Nanobody mutations against a Sphingomonas TonB C-terminal domain-containing protein

Our target was a TonB C-terminal domain-containing protein from an unclassified Sphingomonas, or possibly one domain of it: MICSMIAPALLAAACAELPPQPVTAGVRLHHWTRTGPLRLRADKVVEDSRCPMNARCIHAGRAIVRVTIRDGRKPRSLDLTLGEPARVGGWTVTLVAVSPEKMAGQQRPPAPYRFAFQVSR

Our starting binder was this nanobody: QVQLVESGGGLVQAGGSLRLSCAASGRLPLLNVMGWFRQAPGKEREFVAVVHAIGDSTDYAHSVKGRFTISRDNAKNTVYLQMNSLKPEDTAVYYCAVRQLYYGSGREPYWGQGTQVTVSS

Co-folded model of the target and the binder:
């Protein structure tokens, strides 16, 4: 994006790309990880009622993961629902992926859970 | 609402490679999962691979792990399947799928019409 003067009140900022929001993927249960300014630990899968990717369901279902979050203060425990942003202090934390995906008729060995978290203001 | 168009199928000798593409028309919600399924004549449609829009978390069927690589280009709403070391048993119609992870939705995926892959011995 070459700096067009289309928005002079937005001066030099029109030339800058916004920084990407921090994302950490492949996070395991019971392991601490850092996502942006926060440290997170996935403690438990509270619910995994997701509709299989290759099926039609009466309900979409959901995935709920209990996490512990530290931002340099007391740890906080909360439940994150896949796709639903949650406020923690001055930050928004979103569970953005839970693998493996559910599959109807899937014929493969069970795989351990992996999570991805995104932090934004 | 979303239409998926697969391409890149064809006839290839065993041991060869193909790259499938699937372009989604329209704008997908930020949280989605795209993937590939395949169906050989007389068999049920089976899972091949998926990739999440954020964090690029991937998962593969055991039978293709190490030979196939799924990737995506979010700017083009396109998912790719690089298929290496192809075997006659990989012969199938390959279908693209996307499931949207939007609050209050996700009951069923969108499907492409499929692209034929034939692996000759």
């Amino acid at each position: 994006m070459i700096c067009s003067m289309i928005a002079p009140a937005l001066l030099a900022a029109a030339c800058a790309e916004l920084p990407p929001q921090p994302v950490t993927a492949g996070v395991r249960l019971h392991h601490w990880t850092r996502t942006g300014p926060l440290r997170l630990r996935a403690d438990k899968v509270v619910e995994d009622s997701r509709c299989p990717m290759n099926a039609r369901c009466i309900h979409a279902g959901r995935a709920i993961v209990r996490v512990t979050i530290r931002d340099g203060r007391k740890p906080r425990s909360l439940d994150l629902t896949l796709g639903e942003p949650a406020r923690v202090g001055g930050w928004t934390v979103t569970l953005v992926a839970v693998s493996p995906e559910k599959m109807a008729g899937q014929q493969r060995p069970p795989a351990p859970y992996r999570f991805a978290f995104q932090v934004s203001r | 609402q979303v239409q998926l168009v697969e391409s890149g199928g064809g006839l290839v000798q065993a041991g060869g490679s193909l790259r499938l593409s699937c372009a989604a028309s329209g704008r997908l919600p930020l949280l989605n999962v795209m993937g590939w399924f395949r169906q050989a004549p007389g068999k049920e449609r089976e899972f091949v691979a998926v990739v999440h829009a954020i964090g690029d978390s991937t998962d593969y069927a055991h039978s293709v792990k190490g030979r196939f690589t799924i990737s995506r280009d979010n700017a083009k709403n396109t998912v790719y399947l690089q298929m290496n070391s192809l075997k006659p048993e990989d012969t199938a119609v390959y279908y693209c799928a996307v499931r949207q992870l939007y609050y209050g939705s996700g009951r069923e995926p969108y499907w492409g019409q499929g692209t034929q892959v034939t692996v000759s011995s």

The site combined a strand surface, including target Val23, Val96 and Ala97, with loops carrying target Met53, Glu101 and Met103. The nanobody's first two binding loops, CDR1 and CDR2, reached the strands, while CDR3 and framework aromatics met the target's loops.

Every binding outcome I'll describe was predicted from a modeled complex, and neither structures nor binding were measured. Numbering is sequential along each chain, and residues are the nanobody's unless I assign them to the target.

1. We began with Ser57→Ile. Of the starting design and this mutant, the better predicted binder was the mutant. Serine had only grazed the strands, whereas isoleucine rested against target Ser99, Arg114 and Phe115, and neighboring Thr58 gained a backbone hydrogen bond to target Arg114. The larger nonpolar side chain probably covered this surface better. The mutation was carried forward.

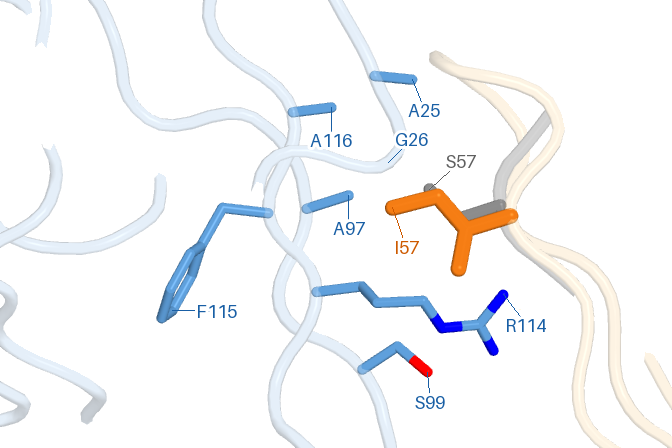
Ser57→Ile, with the old side chain gray, the new one orange, and target residues including Ser99, Arg114 and Phe115 blue. Here and below, any dashes link polar atoms that lie close in one sampled model; a bond that most other predictions lack is treated as absent in the text.

2. When Ile54→Val, Asp59→Ser and Arg107→Lys were introduced into the best design so far, predicted binding declined. Valine kept isoleucine's partners, but serine gave up a salt bridge to target Arg108, and lysine lost arginine's backbone hydrogen bond and packing with target Cys57. Either loss could have mattered, and none of the mutations was kept.

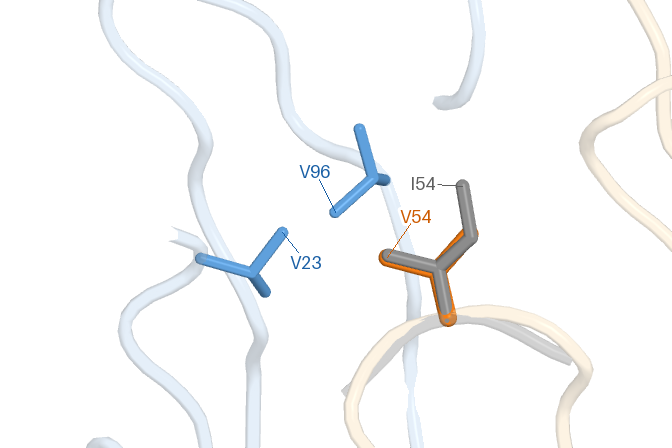
Ile54→Val beside target Val23 and Val96.

3. Once Val33→Asn, His52→Leu, Thr58→Gln and Asp59→Trp went in, the nanobody became a far weaker predicted binder. The old residues had engaged target Met53, Ala97, Pro100, Glu101, Arg108 and Arg114. The mutant could not be placed reliably, so I can't tell you which interactions failed.

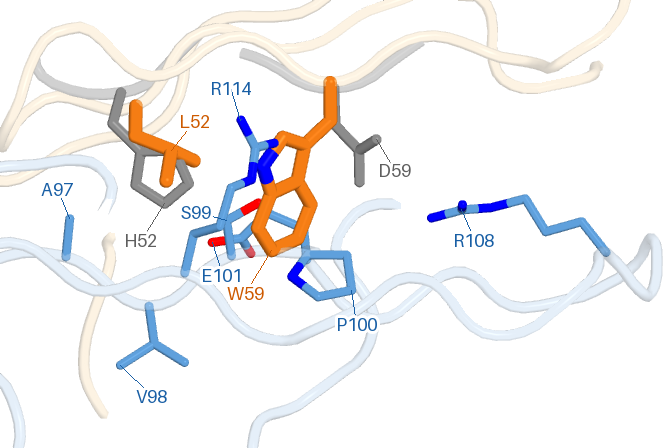
Asp59→Trp and His52→Leu, laid onto the earlier design's pose, near target Ala97, Pro100, Glu101 and Arg108.

4. For Val33→Ala, Ile54→Val, Ile57→Ser and Glu108→Arg, the predicted verdict was strongly unfavorable. Alanine no longer reached target Met53, serine surrendered isoleucine's strand packing, and the new arginine sat near target Arg56. Lost packing and repulsion between positive charges may both have contributed.

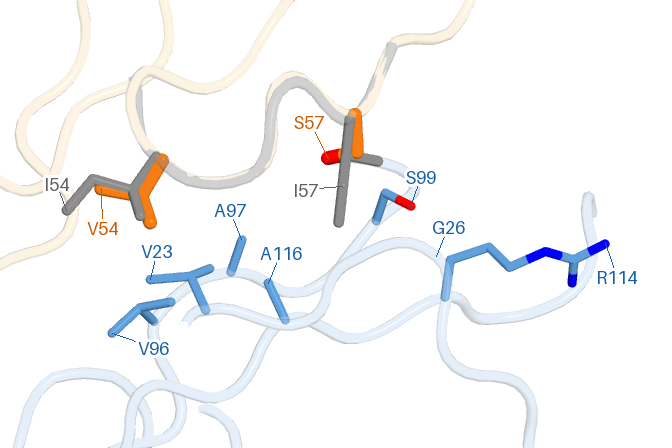
Ile54→Val and Ile57→Ser with target Val23, Val96, Ser99 and Arg114.

5. Between the best design so far and a mutant carrying Gly55→Tyr, Ala97→Val, Arg99→Leu and Glu108→Asp, the better predicted binder was the former, by far. Tyrosine added broad strand contact, and aspartate formed a salt bridge with target Arg56. Leucine, however, could not replace arginine's hydrogen bonds to the backbone of target Pro52, Met53 and Ala55, a loss that plausibly outweighed those gains.

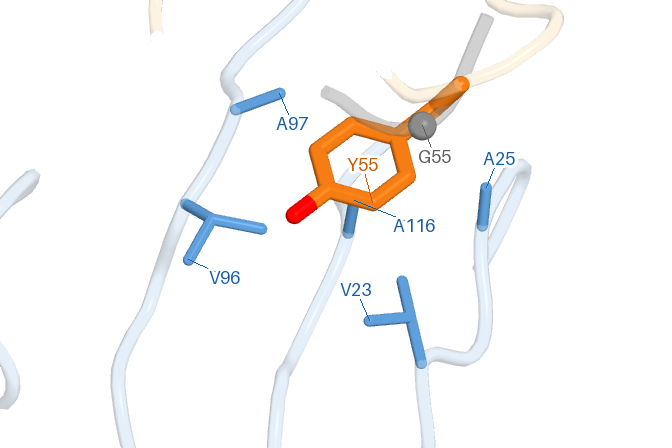
Gly55→Tyr among target Val23, Ala25, Val96, Ala97 and Ala116.

6. When Val33→Lys, Leu101→His, Tyr102→Lys and Pro109→Ala were introduced, modeled binding fell sharply. Lys33 formed a salt bridge with target Glu101, but the other new residues found no lasting partner, and proline's contact with target Met53 disappeared. The whole nanobody also shifted, making the cause hard to locate.

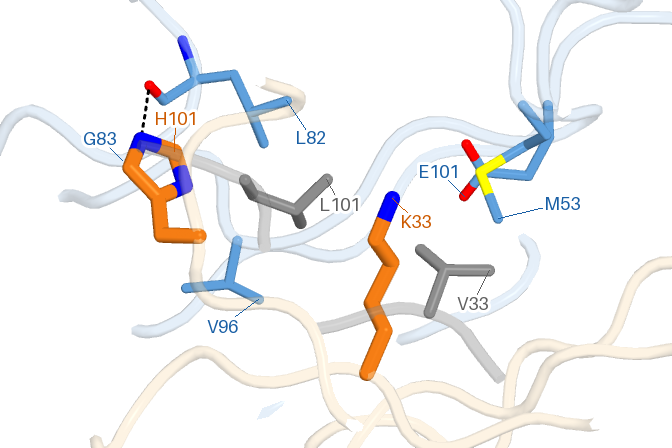
Val33→Lys and Leu101→His near target Met53, Leu82 and Glu101.

7. With Thr58→Asp, Asp59→Trp and Arg107→Leu, the nanobody became a much weaker predicted binder. Tryptophan spread across target Pro100, Glu101, Met103 and Pro110, but forfeited the salt bridge to target Arg108. Position 58 lost its hydrogen bond, and leucine retained only the backbone bond to target Cys57. The added bulk apparently did not compensate.

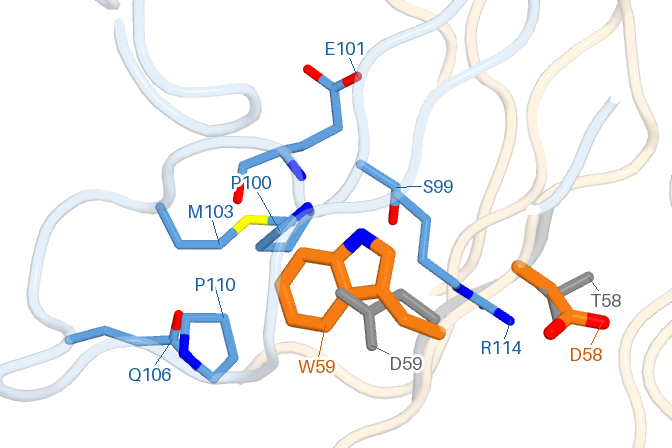
Asp59→Trp and Thr58→Asp with target Pro100, Glu101, Met103, Pro110 and Arg114.

8. For Leu31→Ile, Leu101→Ile, Tyr103→Pro and Gly106→Val, the computed verdict was favorable. Position 31 stayed against target Val96, while a previously loose stretch of CDR3 settled onto the surface. Ile101 met target Leu82, Pro103 met target Gly83 and Glu84, and Val106 met target Arg50 and Gly61. Backbone hydrogen bonds joined Val106 to target Gly61 and Gly104 to target Leu82. A better-fitting loop seemed the likely reason, and all four mutations were carried forward.

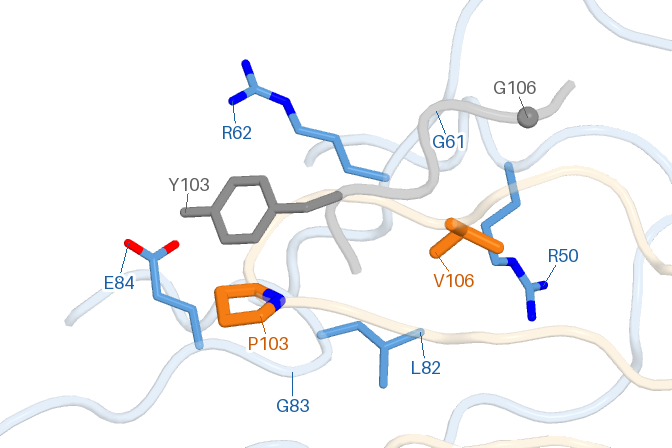
Gly106→Val and Tyr103→Pro, with the old binder laid onto the new pose, near target Arg50, Gly61, Gly83 and Glu84.

9. Of the best design so far and its His52→Asn, Asp56→Gly and Pro109→Thr mutant, the better predicted binder was the mutant. Asparagine preserved contact with target Ala97 and added a hydrogen bond to target Ser99. Threonine, a hydrogen-bond donor unlike proline, stayed against target Met53 and bonded to its backbone. Position 56 had no steady partner before or after. Adding polar bonds without sacrificing packing may have helped, as may renewed strand contacts from Ile57. All three mutations were kept.

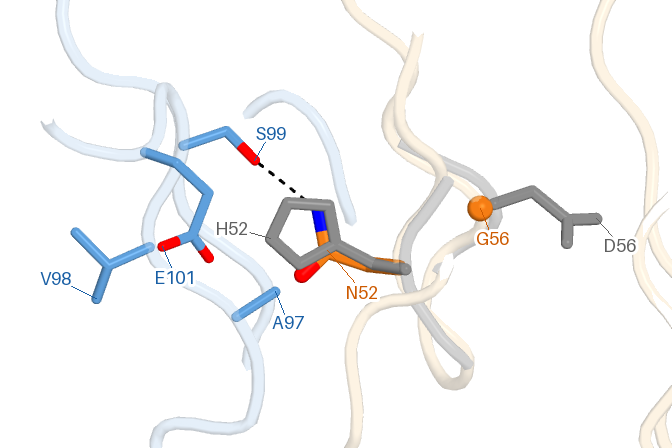
His52→Asn and Asp56→Gly with target Ala97, Ser99 and Glu101.

10. When Thr58→Ser was introduced, predicted binding held steady. Both residues only brushed target Arg114, suggesting that threonine's extra methyl group contributed little. Threonine stayed.

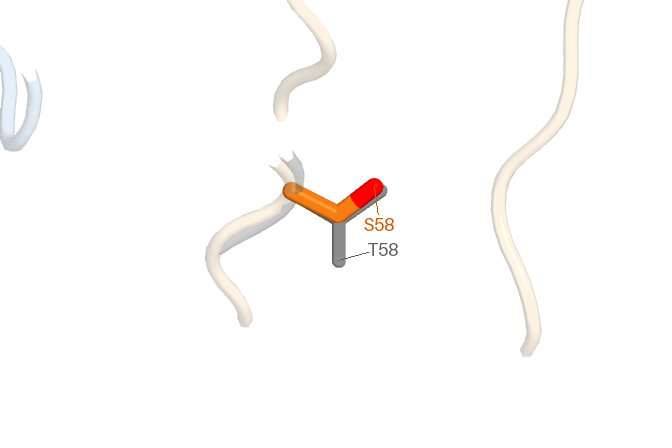
Thr58→Ser, with no target residue near enough to be drawn.

11. Once Pro103→Ile went in, the nanobody was predicted to bind neither more tightly nor more weakly. Contact slid from target Gly83 and Glu84 to target Glu84 and Pro85. Proline's rigid ring therefore seemed dispensable, though the mutation was not adopted.

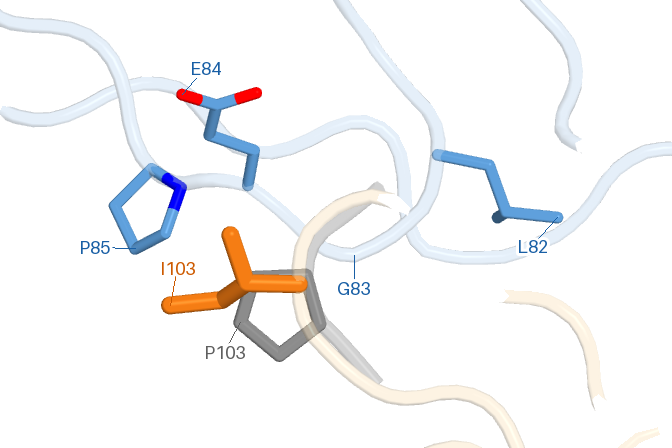
Pro103→Ile beside target Gly83, Glu84 and Pro85.

12. For Leu30→Ser, Pro103→Arg and Val106→Gly, the modeled verdict was neutral. Position 30 remained disengaged, and arginine lay against target Glu84. Glycine lost valine's packing and its backbone bond to target Gly61, while Val33, Thr58 and Arg99 gained contacts. Valine's contribution may have been modest, or offset by those gains. The best design so far stayed unchanged.

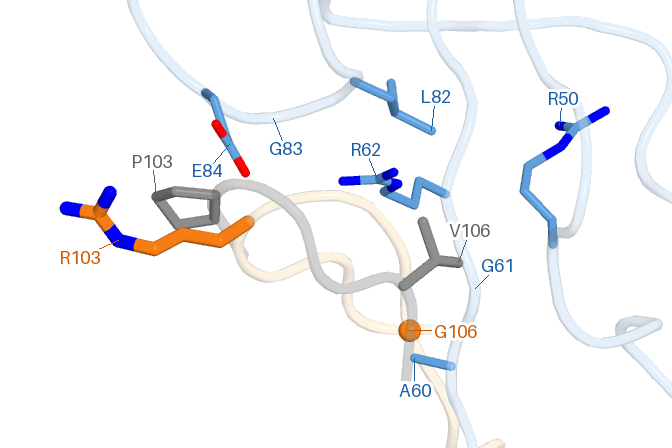
Val106→Gly and Pro103→Arg near target Arg50, Gly61 and Glu84.

13. Between the best design so far and a mutant with Asp59→Tyr, Pro103→Leu and Ser105→Asn, the better predicted binder was the former. Asp59's salt bridge, by now with target Arg114, vanished, as did the bond from Asn52 to target Ser99, and leucine only skimmed proline's partners. New contacts from tyrosine to target Ala111 and from Asn105 to target Ala60 apparently fell short of replacing them.

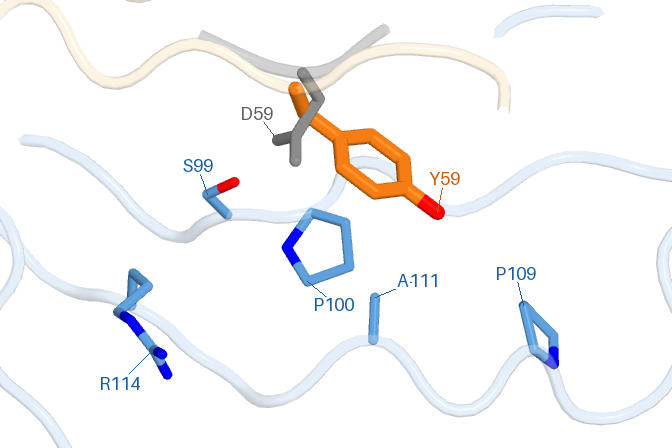
Asp59→Tyr with target Pro100, Ala111 and Arg114.

14. When Val33→Ala, Ile57→Ser and Thr109→Pro were introduced, computed binding declined. Alanine scarcely reached target Glu101, serine lost the strand packing, and proline dropped the hydrogen bond to target Met53. That fit our first mutant's lesson about Ile57, although any of these mutations could have contributed.

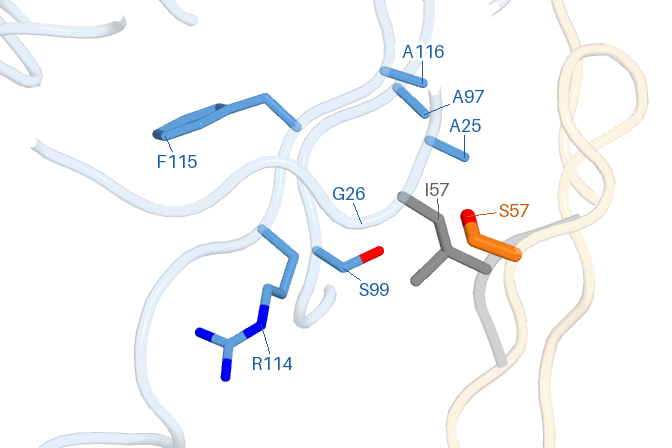
Ile57→Ser near target Ala25, Ser99, Arg114 and Phe115.

15. With Pro103→Asn, the nanobody became neither a tighter nor a weaker predicted binder. Asparagine made only glancing contact with target Gly83 and Glu84, so proline's closer fit there probably counted for little. Proline was retained.

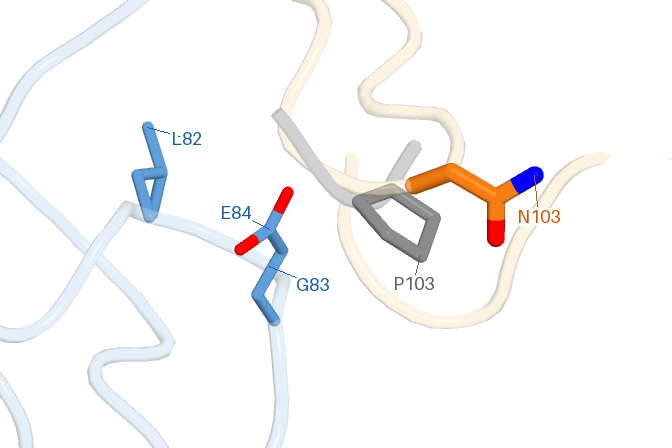
Pro103→Asn beside target Leu82, Gly83 and Glu84.

16. For Val33→Lys, Ile54→Trp, Gly104→Asn and Val106→Asp, the predicted verdict was strongly unfavorable. Lysine paired with target Glu101 but also approached the positive target Arg50. Tryptophan traded target Val23 for target Gln118, aspartate lost valine's hold on target Arg50 and Gly61, and asparagine hardly engaged. Repulsion and disturbed packing were both plausible causes.

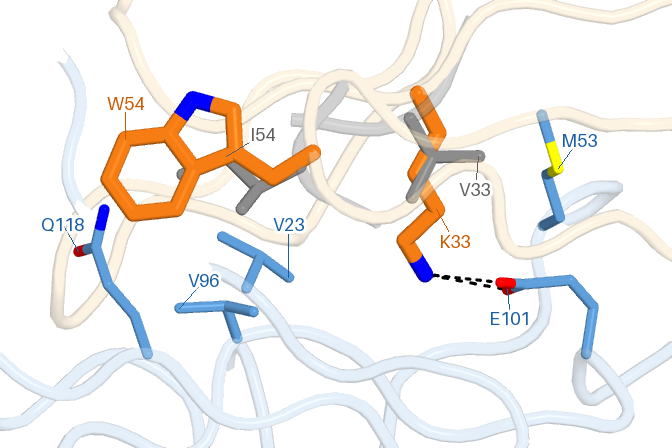
Ile54→Trp and Val33→Lys with target Val23, Val96, Glu101 and Gln118.

17. Of the best design so far and a mutant carrying Ile31→Pro, Arg99→Tyr, Gly104→Ile and Val106→Leu, the former was predicted to bind far better. Positions 31 and 106 let go of the target, although Ile104 reached target Ala60. Tyrosine kept a hydrogen bond to the backbone of target Cys51 but, being uncharged, lost the salt bridge to target Glu101. Losses across several loops probably added up.

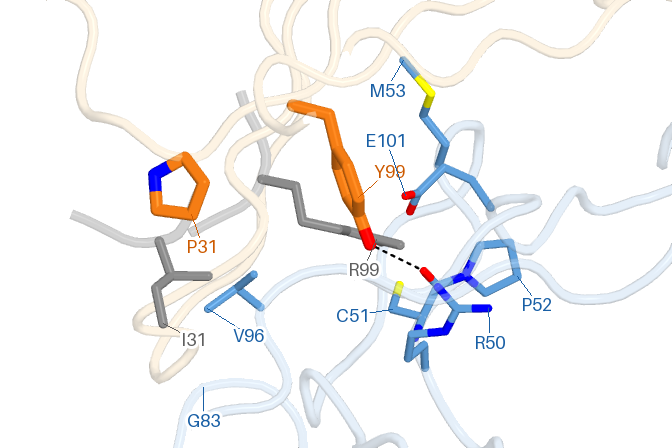
Arg99→Tyr and Ile31→Pro near target Cys51, Met53, Val96 and Glu101.

The best design overall was mutant 9, with a confidently modeled interface and far better predicted binding than the start. It carried Leu31→Ile, His52→Asn, Asp56→Gly, Ser57→Ile, Leu101→Ile, Tyr103→Pro, Gly106→Val and Pro109→Thr: QVQLVESGGGLVQAGGSLRLSCAASGRLPLINVMGWFRQAPGKEREFVAVVNAIGGITDYAHSVKGRFTISRDNAKNTVYLQMNSLKPEDTAVYYCAVRQIYPGSVRETYWGQGTQVTVSS

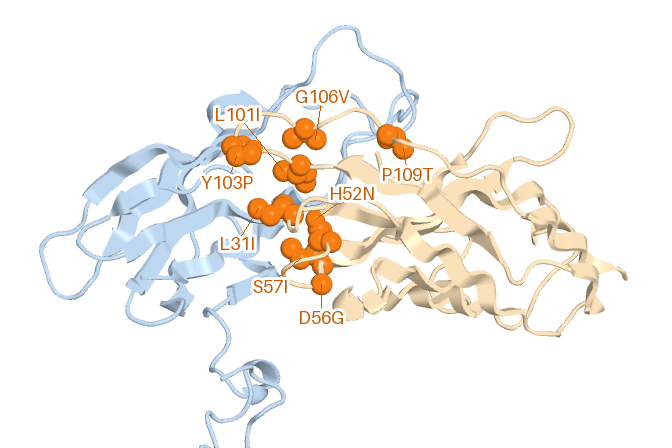
The whole final complex, with the target pale blue, the binder pale orange and side chains that differ from the start as orange spheres.

So what did this target want? On its strands, the predictions favored branched nonpolar side chains: Ile31 and Ile54 against target Val96, and especially Ile57, the only gain traced to a single mutation. Around target Met53 and Met103, the favored design kept Phe37, Phe47 and Val50, which were never varied.

The predictions also favored well-placed polar partners: Asn52 for target Ser99, an acidic Asp59 for a target arginine, Thr109 for the backbone of target Met53, and Arg99 for target Glu101 and the nearby loop backbone. Ile101 and Val106 accompanied a closer CDR3 fit, though Val106 was lost in one mutant without predicted cost. Position 103 tolerated varied side chains, and position 58 accepted serine.

The predictions argued against shrinking Ile57, replacing Val33, removing the charge of Asp59 or Arg99, and placing positive charge beside target Arg50 or Arg56. Those warnings came from combined mutations, so treat them as inferences. Mutants that gained aromatic contact while giving up hydrogen bonds or salt bridges were repeatedly predicted to bind more weakly.